# A minibinder for a Sphingomonadaceae cupredoxin domain-containing protein

Target sequence: MKHIAYLAVAVALIAPSAAQNPARVEIVLANFKFTPSAISLKAGQPVTLHFVNQGSGGHDFTAPEFFKAATMDTATRAKLGKKGRIDLSAGDSADVTLTPKVGNYKVKCGHFLHAGFGMTGTIIVS

Starting binder: QITRDEVMATAEEFHRLLKRYPADSPEVLDALQRFLDAMDRLVREQPEMAPHARKVGAEVAELLASQ

The predicted pose of the binder on its target:
Amino acid sequence: MKHIAYLAVAVALIAPSAAQNPARVEIVLANFKFTPSAISLKAGQPVTLHFVNQGSGGHDFTAPEFFKAATMDTATRAKLGKKGRIDLSAGDSADVTLTPKVGNYKVKCGHFLHAGFGMTGTIIVS
Amino acid sequence: QITRDEVMATAEEFHRLLKRYPADSPEVLDALQRFLDAMDRLVREQPEMAPHARKVGAEVAELLASQ
């Protein structure tokens, strides 16, 4: 009975279009929030995270455990560094393409007191 | 009436002065008081902000203890 569910997942993994056009997920930084604040991703499936700072000040997307666990090319890894954050000036945007690993990860903005004001989130990779 | 952006402006001024002056200086203590007053007003006007104010207060207390 459970074998049909596994077969459906395997078919999706074989689809050539997934290999050529990674899903895009937009993450807006503004008003002391990430929008969406809960991000659902598929383990092992490449994704492009598109970050946009629509705020009037600087924000970042800090998720060191998520980025450390993910697979990405060497150039992308080098840009992230060991801090595991995407730092954006007001009005800036950035793309990060990666393959996420299964897990539940915390996200926060690392700017002074932004997390205390609620600029936090989660990433669920399942 | 008061916004999180307005409270943050007082917090940034407090933080800027803390980088320049001792934590017990008049400059820092005056800025800290203005920040705490802004936080208190935020919670009075928007009681749903109380959990955020508690988290922010804990972060500031830890910062001051590290001085």
């Amino acid at each position: 009975m459970k074998h049909i569910a596994y077969l459906a997942v395997a078919v999706a993994l074989i689809a050539p279009s997934a290999a050529q056009n990674p899903a895009r997920v937009e993450i807006v930084l503004a008003n002391f929030k990430f929008t969406p604040s809960a991000i659902s991703l598929k383990a092992g499936q490449p994704v492009t995270l598109h970050f946009v700072n629509q705020g009037s000040g600087g924000h970042d997307f800090t998720a060191p455990e998520f980025f450390k666990a993910a697979t990405m090319d060497t150039a992308t890894r080098a840009k992230l560094g060991k801090k595991g954050r995407i730092d954006l000036s007001a009005g800036d945007s950035a793309d990060v393409t990666l393959t996420p690993k299964v897990g539940n990860y915390k996200v926060k903005c690392g700017h002074f007191l932004h997390a205390g004001f609620g600029m936090t989130g989660t990433i669920i990779v399942s | 009436q008061i916004t999180r952006d307005e409270v943050m402006a007082t917090a940034e001024e407090f933080h800027r002065l803390l980088k320049r002056y001792p934590a017990d200086s008049p400059e820092v203590l005056d800025a800290l008081q203005r920040f705490l007053d802004a936080m208190d007003r935020l919670v009075r006007e928007q009681p749903e902000m109380a959990p955020h104010a508690r988290k922010v207060g804990a972060e500031v207390a830890e910062l001051l203890a590290s001085q």

The site on this cupredoxin domain-containing protein centres on loop residues Phe112 and Leu113 and helical Gly116 and Phe117, with Phe32 nearby. The 67-residue binder meets it with three helices. Each round mutates the parent, the best design so far. All structures and binding effects here are model predictions, not experimental findings.

## Helix 3 around target Gly116 and Phe117

In the p.Val56Thr variant, the interaction with the target is predicted to weaken. Binder Val56 rests against target Leu113, Gly116 and Phe117. Threonine has a similar shape but swaps a methyl for a hydroxyl, and on this parent it yields no reliable binding pose, so its contacts cannot be read.

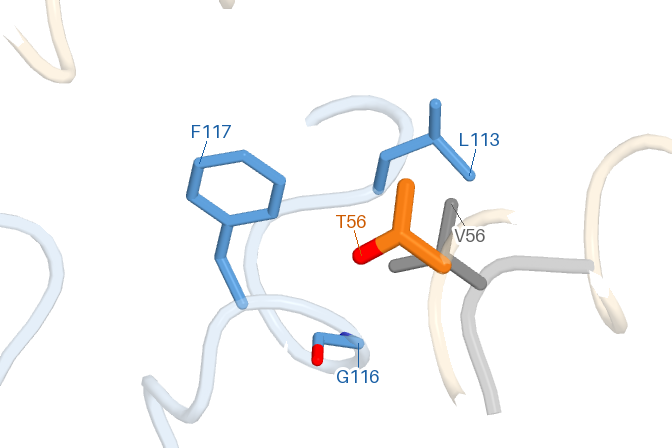
The p.Val56Thr mutation by target Leu113, Gly116 and Phe117, with the old side chain gray, the new one orange and target residues blue. These views use one predicted model apiece and draw its polar contacts as dashes; the description keeps to bonds found in a majority of the models.

With p.Met49Phe, modelled binding appears diminished. Binder Met49 only grazes target Phe117, and the variant cannot be placed with confidence. A rigid ring may fit less easily than flexible methionine.

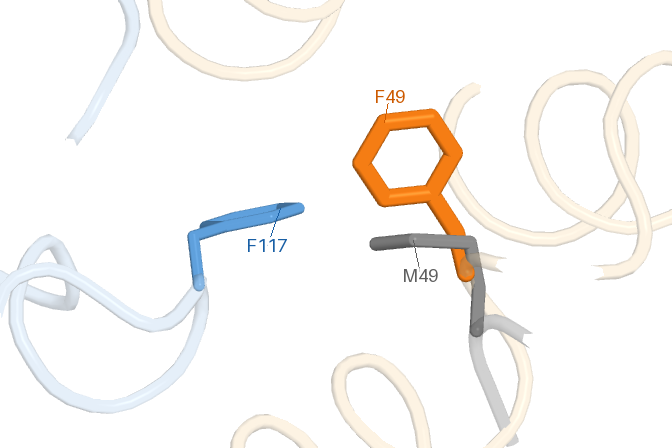
The p.Met49Phe mutation by target Phe117.

The p.Lys55Arg binder is predicted to be on par with the parent. Both side chains lie against target Gly116, and arginine adds a hydrogen bond to its backbone without evident benefit. The starting design remains the parent.

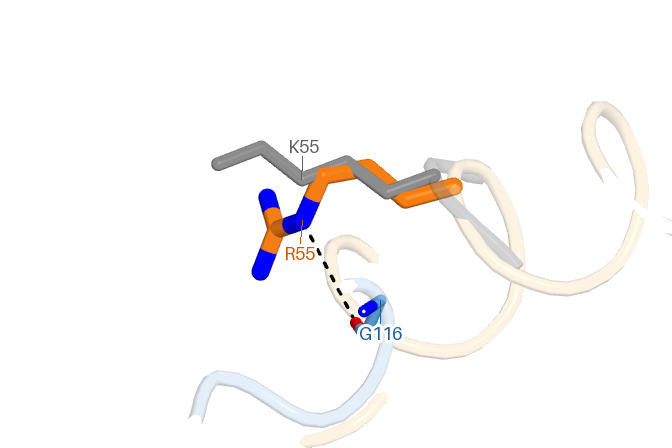
The p.Lys55Arg mutation by target Gly116.

## Helix 2 behind the contact face

Predicted binding strength for p.Leu36Arg is far higher than for the parent, and the mutation is carried forward. Neither residue at binder position 36 keeps contact with the target. Elsewhere, binder Arg4 moves its backbone hydrogen bond and packing from target Phe117 to Asn31, binder Val7 gains target Phe32, and binder Met8 loses target Leu113. The effect is presumably indirect, perhaps through how the helices sit.

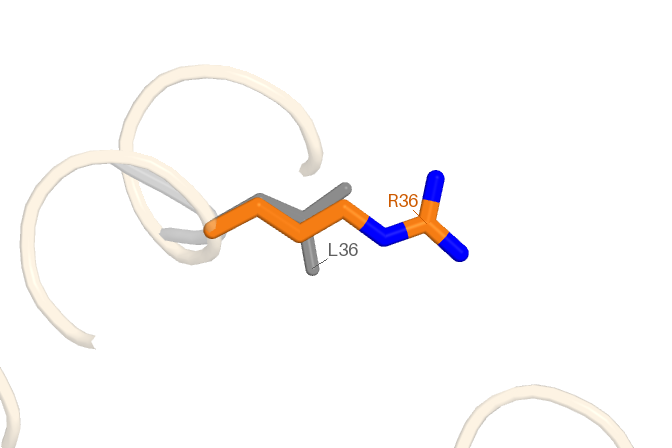
The p.Leu36Arg mutation, with the old binder overlaid on the new pose and no target residue near enough to draw.

## Helices 1 and 3 along the hydrophobic patch

In the p.Val56Ala variant, the computed interaction is weakened. Alanine still touches target Leu113 and Phe117 but no longer reaches Gly116. Neighbouring contacts shift, and binder Arg4 loses its hydrogen bond to target Asn31. A single methyl probably underfills this spot.

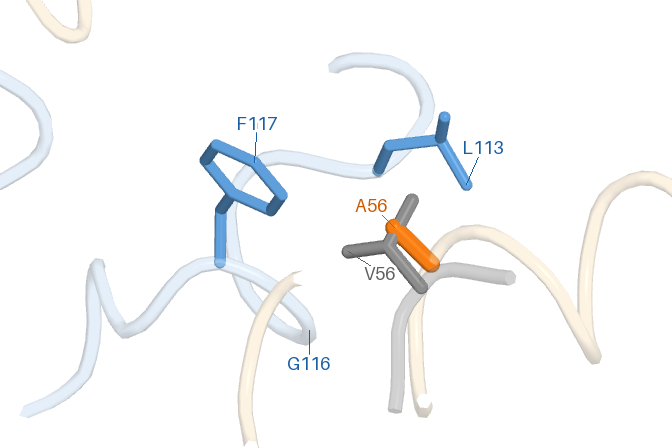
The p.Val56Ala mutation by target Leu113, Gly116 and Phe117.

With p.Met8Leu in helix 1, predicted binding appears unaffected. Leucine, a hydrophobe of similar size, keeps methionine's contacts with target Phe32 and His114. The parent retains Met8.

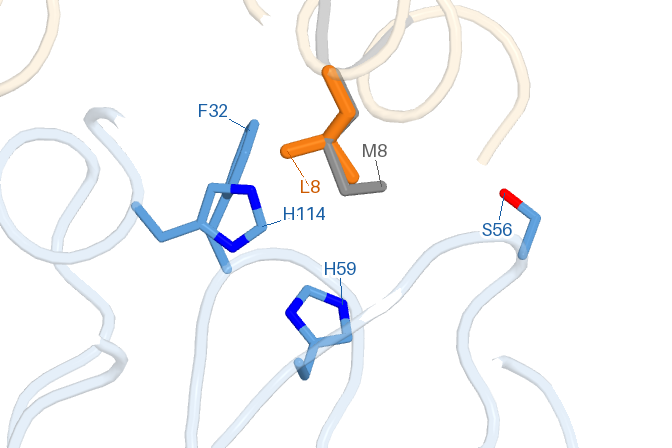
The p.Met8Leu mutation by target Phe32, Ser56, His59 and His114.

The p.Leu63Ser binder is expected to bind more loosely than the parent. Leu63, late in helix 3, covers target Phe112, which serine scarcely reaches, and binder Val7 and Met8 also rearrange their contacts. A small polar side chain likely makes a poor cover for an aromatic ring.

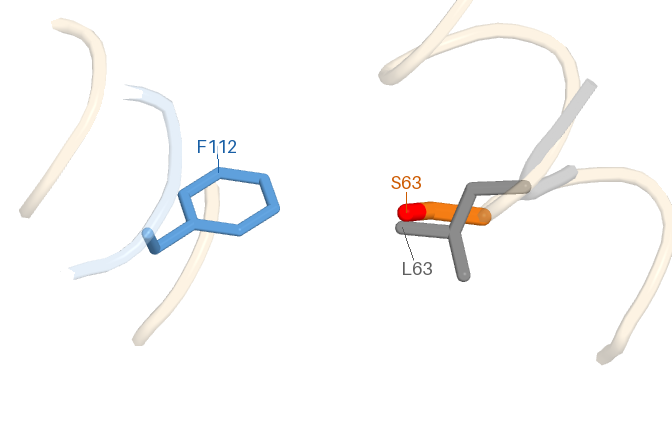
The p.Leu63Ser mutation by target Phe112.

Modelled binding strength for p.Glu59Asn is lower than for the parent. Binder Glu59 brushes target Leu113 and Gly116, while the shorter asparagine brushes only Leu113. Such light contacts explain little, though asparagine's poorer fit to a helix may contribute.

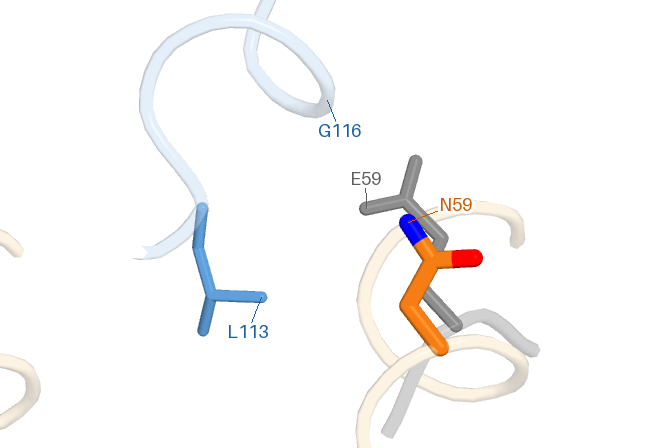
The p.Glu59Asn mutation by target Leu113 and Gly116.

In the p.Arg4Lys variant, the predicted interaction is strengthened, and this design becomes the parent. Near the start of helix 1, lysine keeps the positive charge, the hydrogen bond to the target Asn31 backbone and the packing against Asn31 and Phe32. The contacts therefore do not account for the gain.

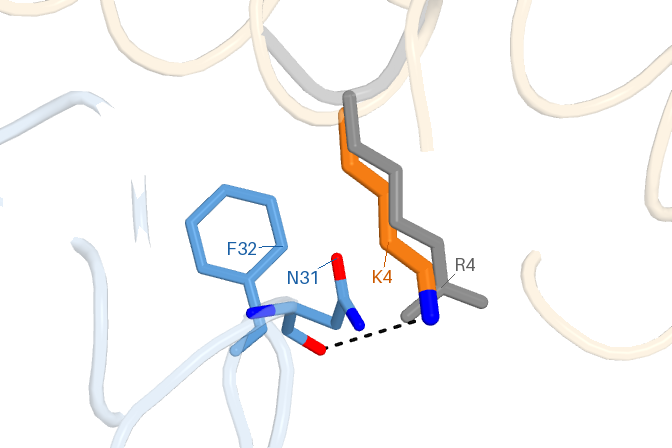
The p.Arg4Lys mutation by target Asn31 and Phe32.

With p.Val56Leu, computed binding appears unchanged, and the parent stays. Leucine meets target Leu113, Gly116 and Phe117 as valine does. Around it, target Phe117 gains binder Lys4 and Leu42 but loses Met39, and binder Met8 reaches target Leu113. The patch seems to absorb the extra carbon by repacking.

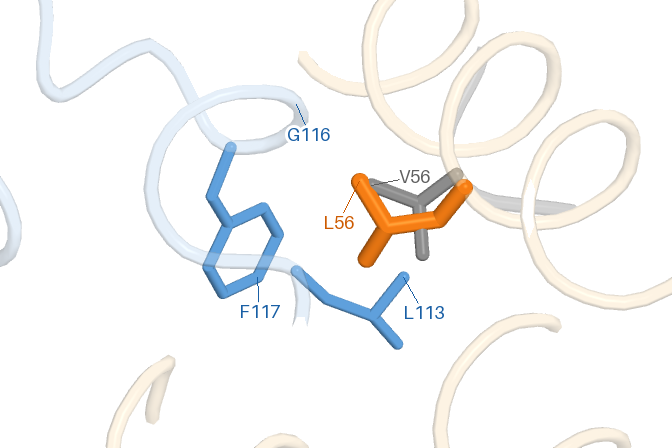
The p.Val56Leu mutation by target Leu113, Gly116 and Phe117.

The p.Met8Trp binder is predicted to bind far more loosely than the parent. Tryptophan adds target Phe112 and Phe117 to the existing Phe32 and His114 contacts, but the hydrogen bond from binder Asp5 to target Ser56 disappears. Since leucine is tolerated here, the bulky indole may be pushing helix 1 out of position despite touching more of the target.

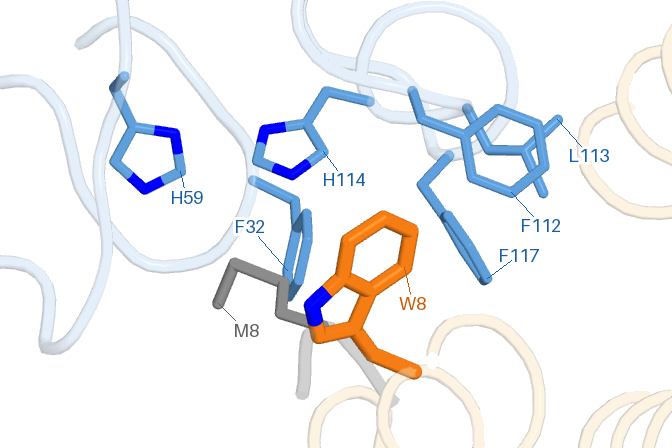
The p.Met8Trp mutation by target Phe32, His59, Phe112, Leu113, His114 and Phe117.

## Polar residues at the rim

Predicted binding strength for p.His52Gln is lower than for the parent. His52, in helix 3, hydrogen bonds to the backbone of target Gly116 and leans on Phe117. Glutamine keeps only the packing, which suggests that the ring's well-placed hydrogen bond matters.

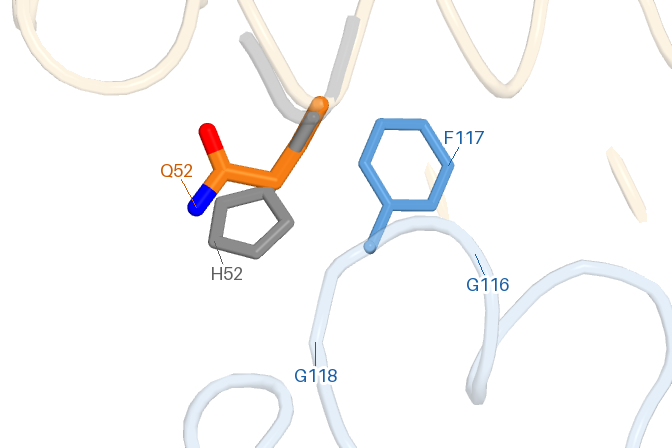
The p.His52Gln mutation by target Gly116, Phe117 and Gly118.

In the p.Gln1Glu variant, the modelled interaction is preserved. The binder's terminal glutamine just brushes target Asn31, and glutamate makes no lasting contact, while binder Met8 picks up target Leu113. This loop position appears to contribute little, and Gln1 stays.

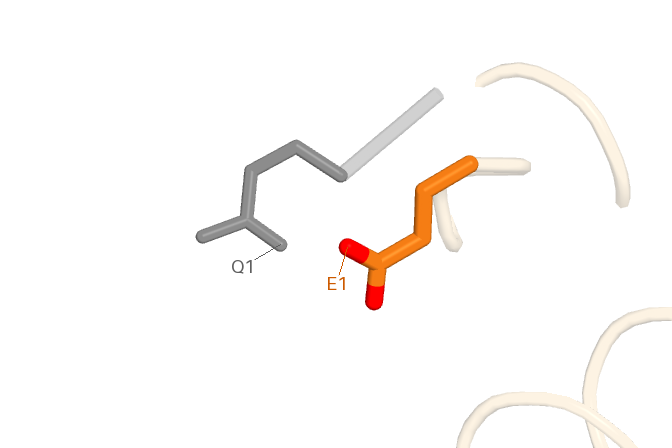
The p.Gln1Glu mutation, with the old binder overlaid on the new pose and no target residue near enough to draw.

With p.Lys55Gln, predicted binding appears unaffected, and Lys55 stays. Glutamine lies against target Gly116 just as lysine does. Together with the arginine result, this suggests that binder position 55 accepts long polar side chains with or without a charge.

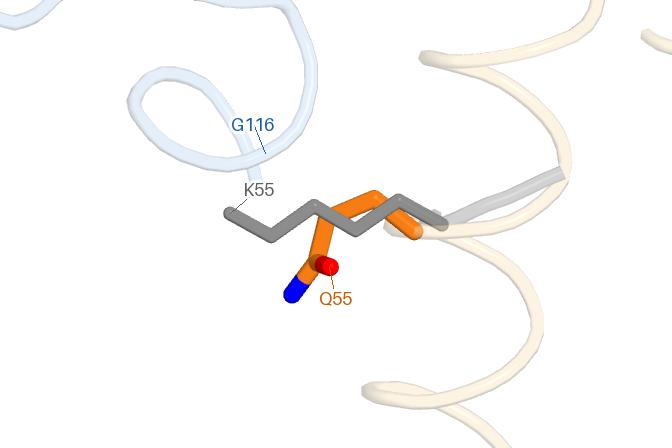
The p.Lys55Gln mutation by target Gly116.

## The surfaces facing target Phe112, Leu113 and Phe117

On a parent carrying p.Leu36Arg+p.Arg4Lys, p.Val56Thr is predicted to bind more tightly, and it is carried forward. Threonine keeps valine's contacts with target Leu113, Gly116 and Phe117. Binder Lys4 and Leu42 gain target Phe117, and binder Met8 gains target Leu113. Leucine brings these same gains without benefit, though it also costs the binder's Met39 contact, which threonine preserves. As p.Val56Thr fares worse on the starting design, its value evidently depends on the rest of the binder.

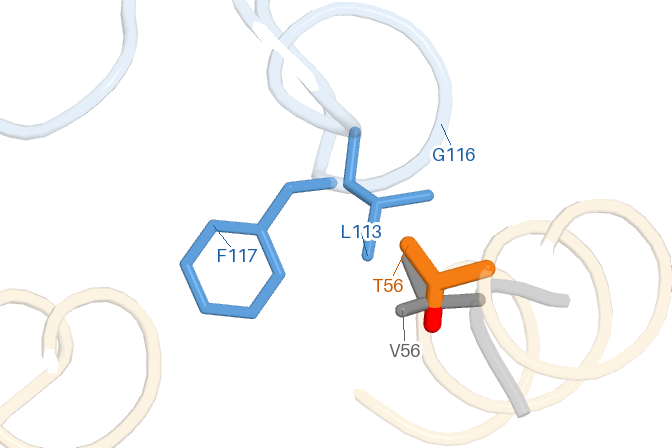
The p.Val56Thr mutation by target Leu113, Gly116 and Phe117.

Computed binding strength for p.His15Met is far lower than for the parent. Both helix 1 side chains touch target Phe112. With methionine, however, binder Phe14 loses that ring, binder His52 loses target Gly118, and the hydrogen bond from binder Asp5 to target Ser56 breaks. Histidine's flat ring may help seat the whole binder.

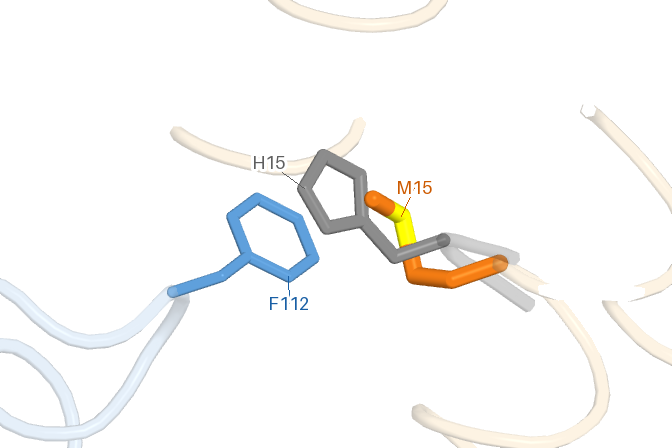
The p.His15Met mutation by target Phe112.

In the p.Val60Ala variant, the predicted interaction is greatly weakened. Val60, in helix 3, presses against target Leu113, whereas alanine hardly touches it. Removing two methyl groups probably leaves a gap in the hydrophobic packing.

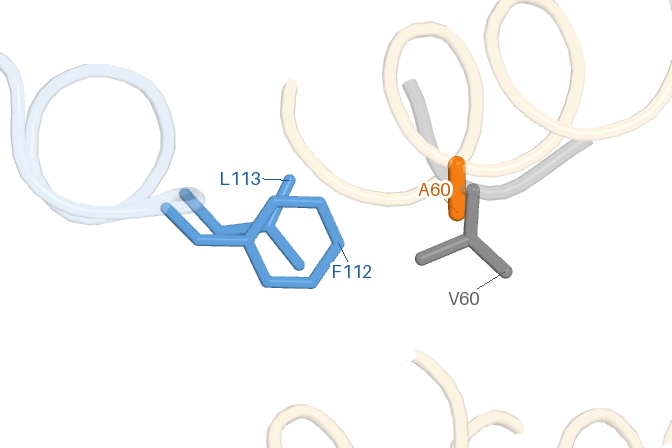
The p.Val60Ala mutation by target Phe112 and Leu113.

With p.Phe14Glu, modelled binding appears sharply diminished. Phe14, in helix 1, packs against target Phe112, while glutamate holds no contact. Binder Phe35 also loses target Leu113, and binder Leu42 loses target Phe117. Replacing a ring with a charge likely unsettles the wider hydrophobic cluster.

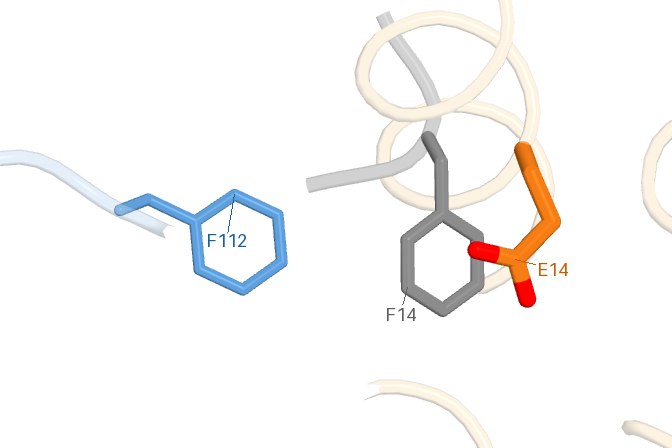
The p.Phe14Glu mutation by target Phe112.

## The whole interface

The best design is p.Arg4Lys+p.Leu36Arg+p.Val56Thr. It is predicted to bind far better than the starting design, with a confidently modelled interface.

Final binder: QITKDEVMATAEEFHRLLKRYPADSPEVLDALQRFRDAMDRLVREQPEMAPHARKTGAEVAELLASQ

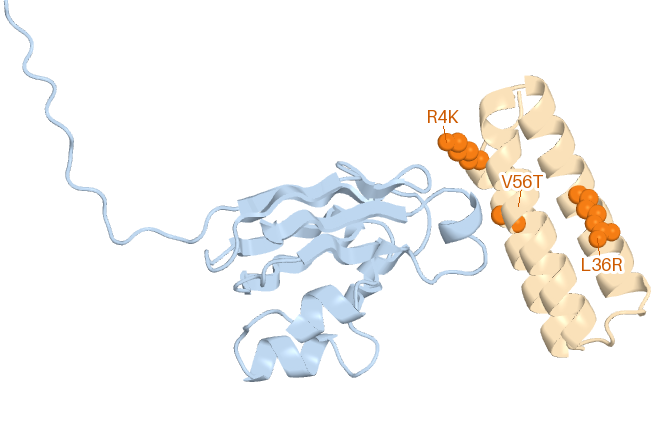
The final complex, with the target pale blue, the binder pale orange and side chains that differ from the start as orange spheres.

## What the target wants from a binder

The predictions favor close, mostly hydrophobic cover for three target residues. Target Phe112 takes the rings of binder Phe14 and His15 along with aliphatic Leu63. Target Leu113 takes binder Val60 and Phe35. Target Phe117 is surrounded by binder residues including Val7, Met39, Leu42 and Met49, although the first three, like Phe35, are not tested by mutation.

Binder position 8 suits a medium hydrophobe such as methionine or leucine. Position 56 needs more than alanine, with threonine favored only on the parent carrying Lys4 and Arg36. At the rim, the predictions favor binder His52 bonded to the target Gly116 backbone, and glutamate over asparagine at 59. The hydrogen bond from binder Asp5 to target Ser56 may also be worth keeping, since two heavily penalised variants lose it.

Lysine is preferred to arginine at binder position 4, even though it ends up near the like charge of target Lys33. Arginine at 36 helps without steady target contact, while positions 1 and 55 tolerate the polar swaps tried. The changes to avoid are large rings at binder positions 8 and 49, small side chains at 56, 60 and 63, and loss of the rings at 14, 15 and 52.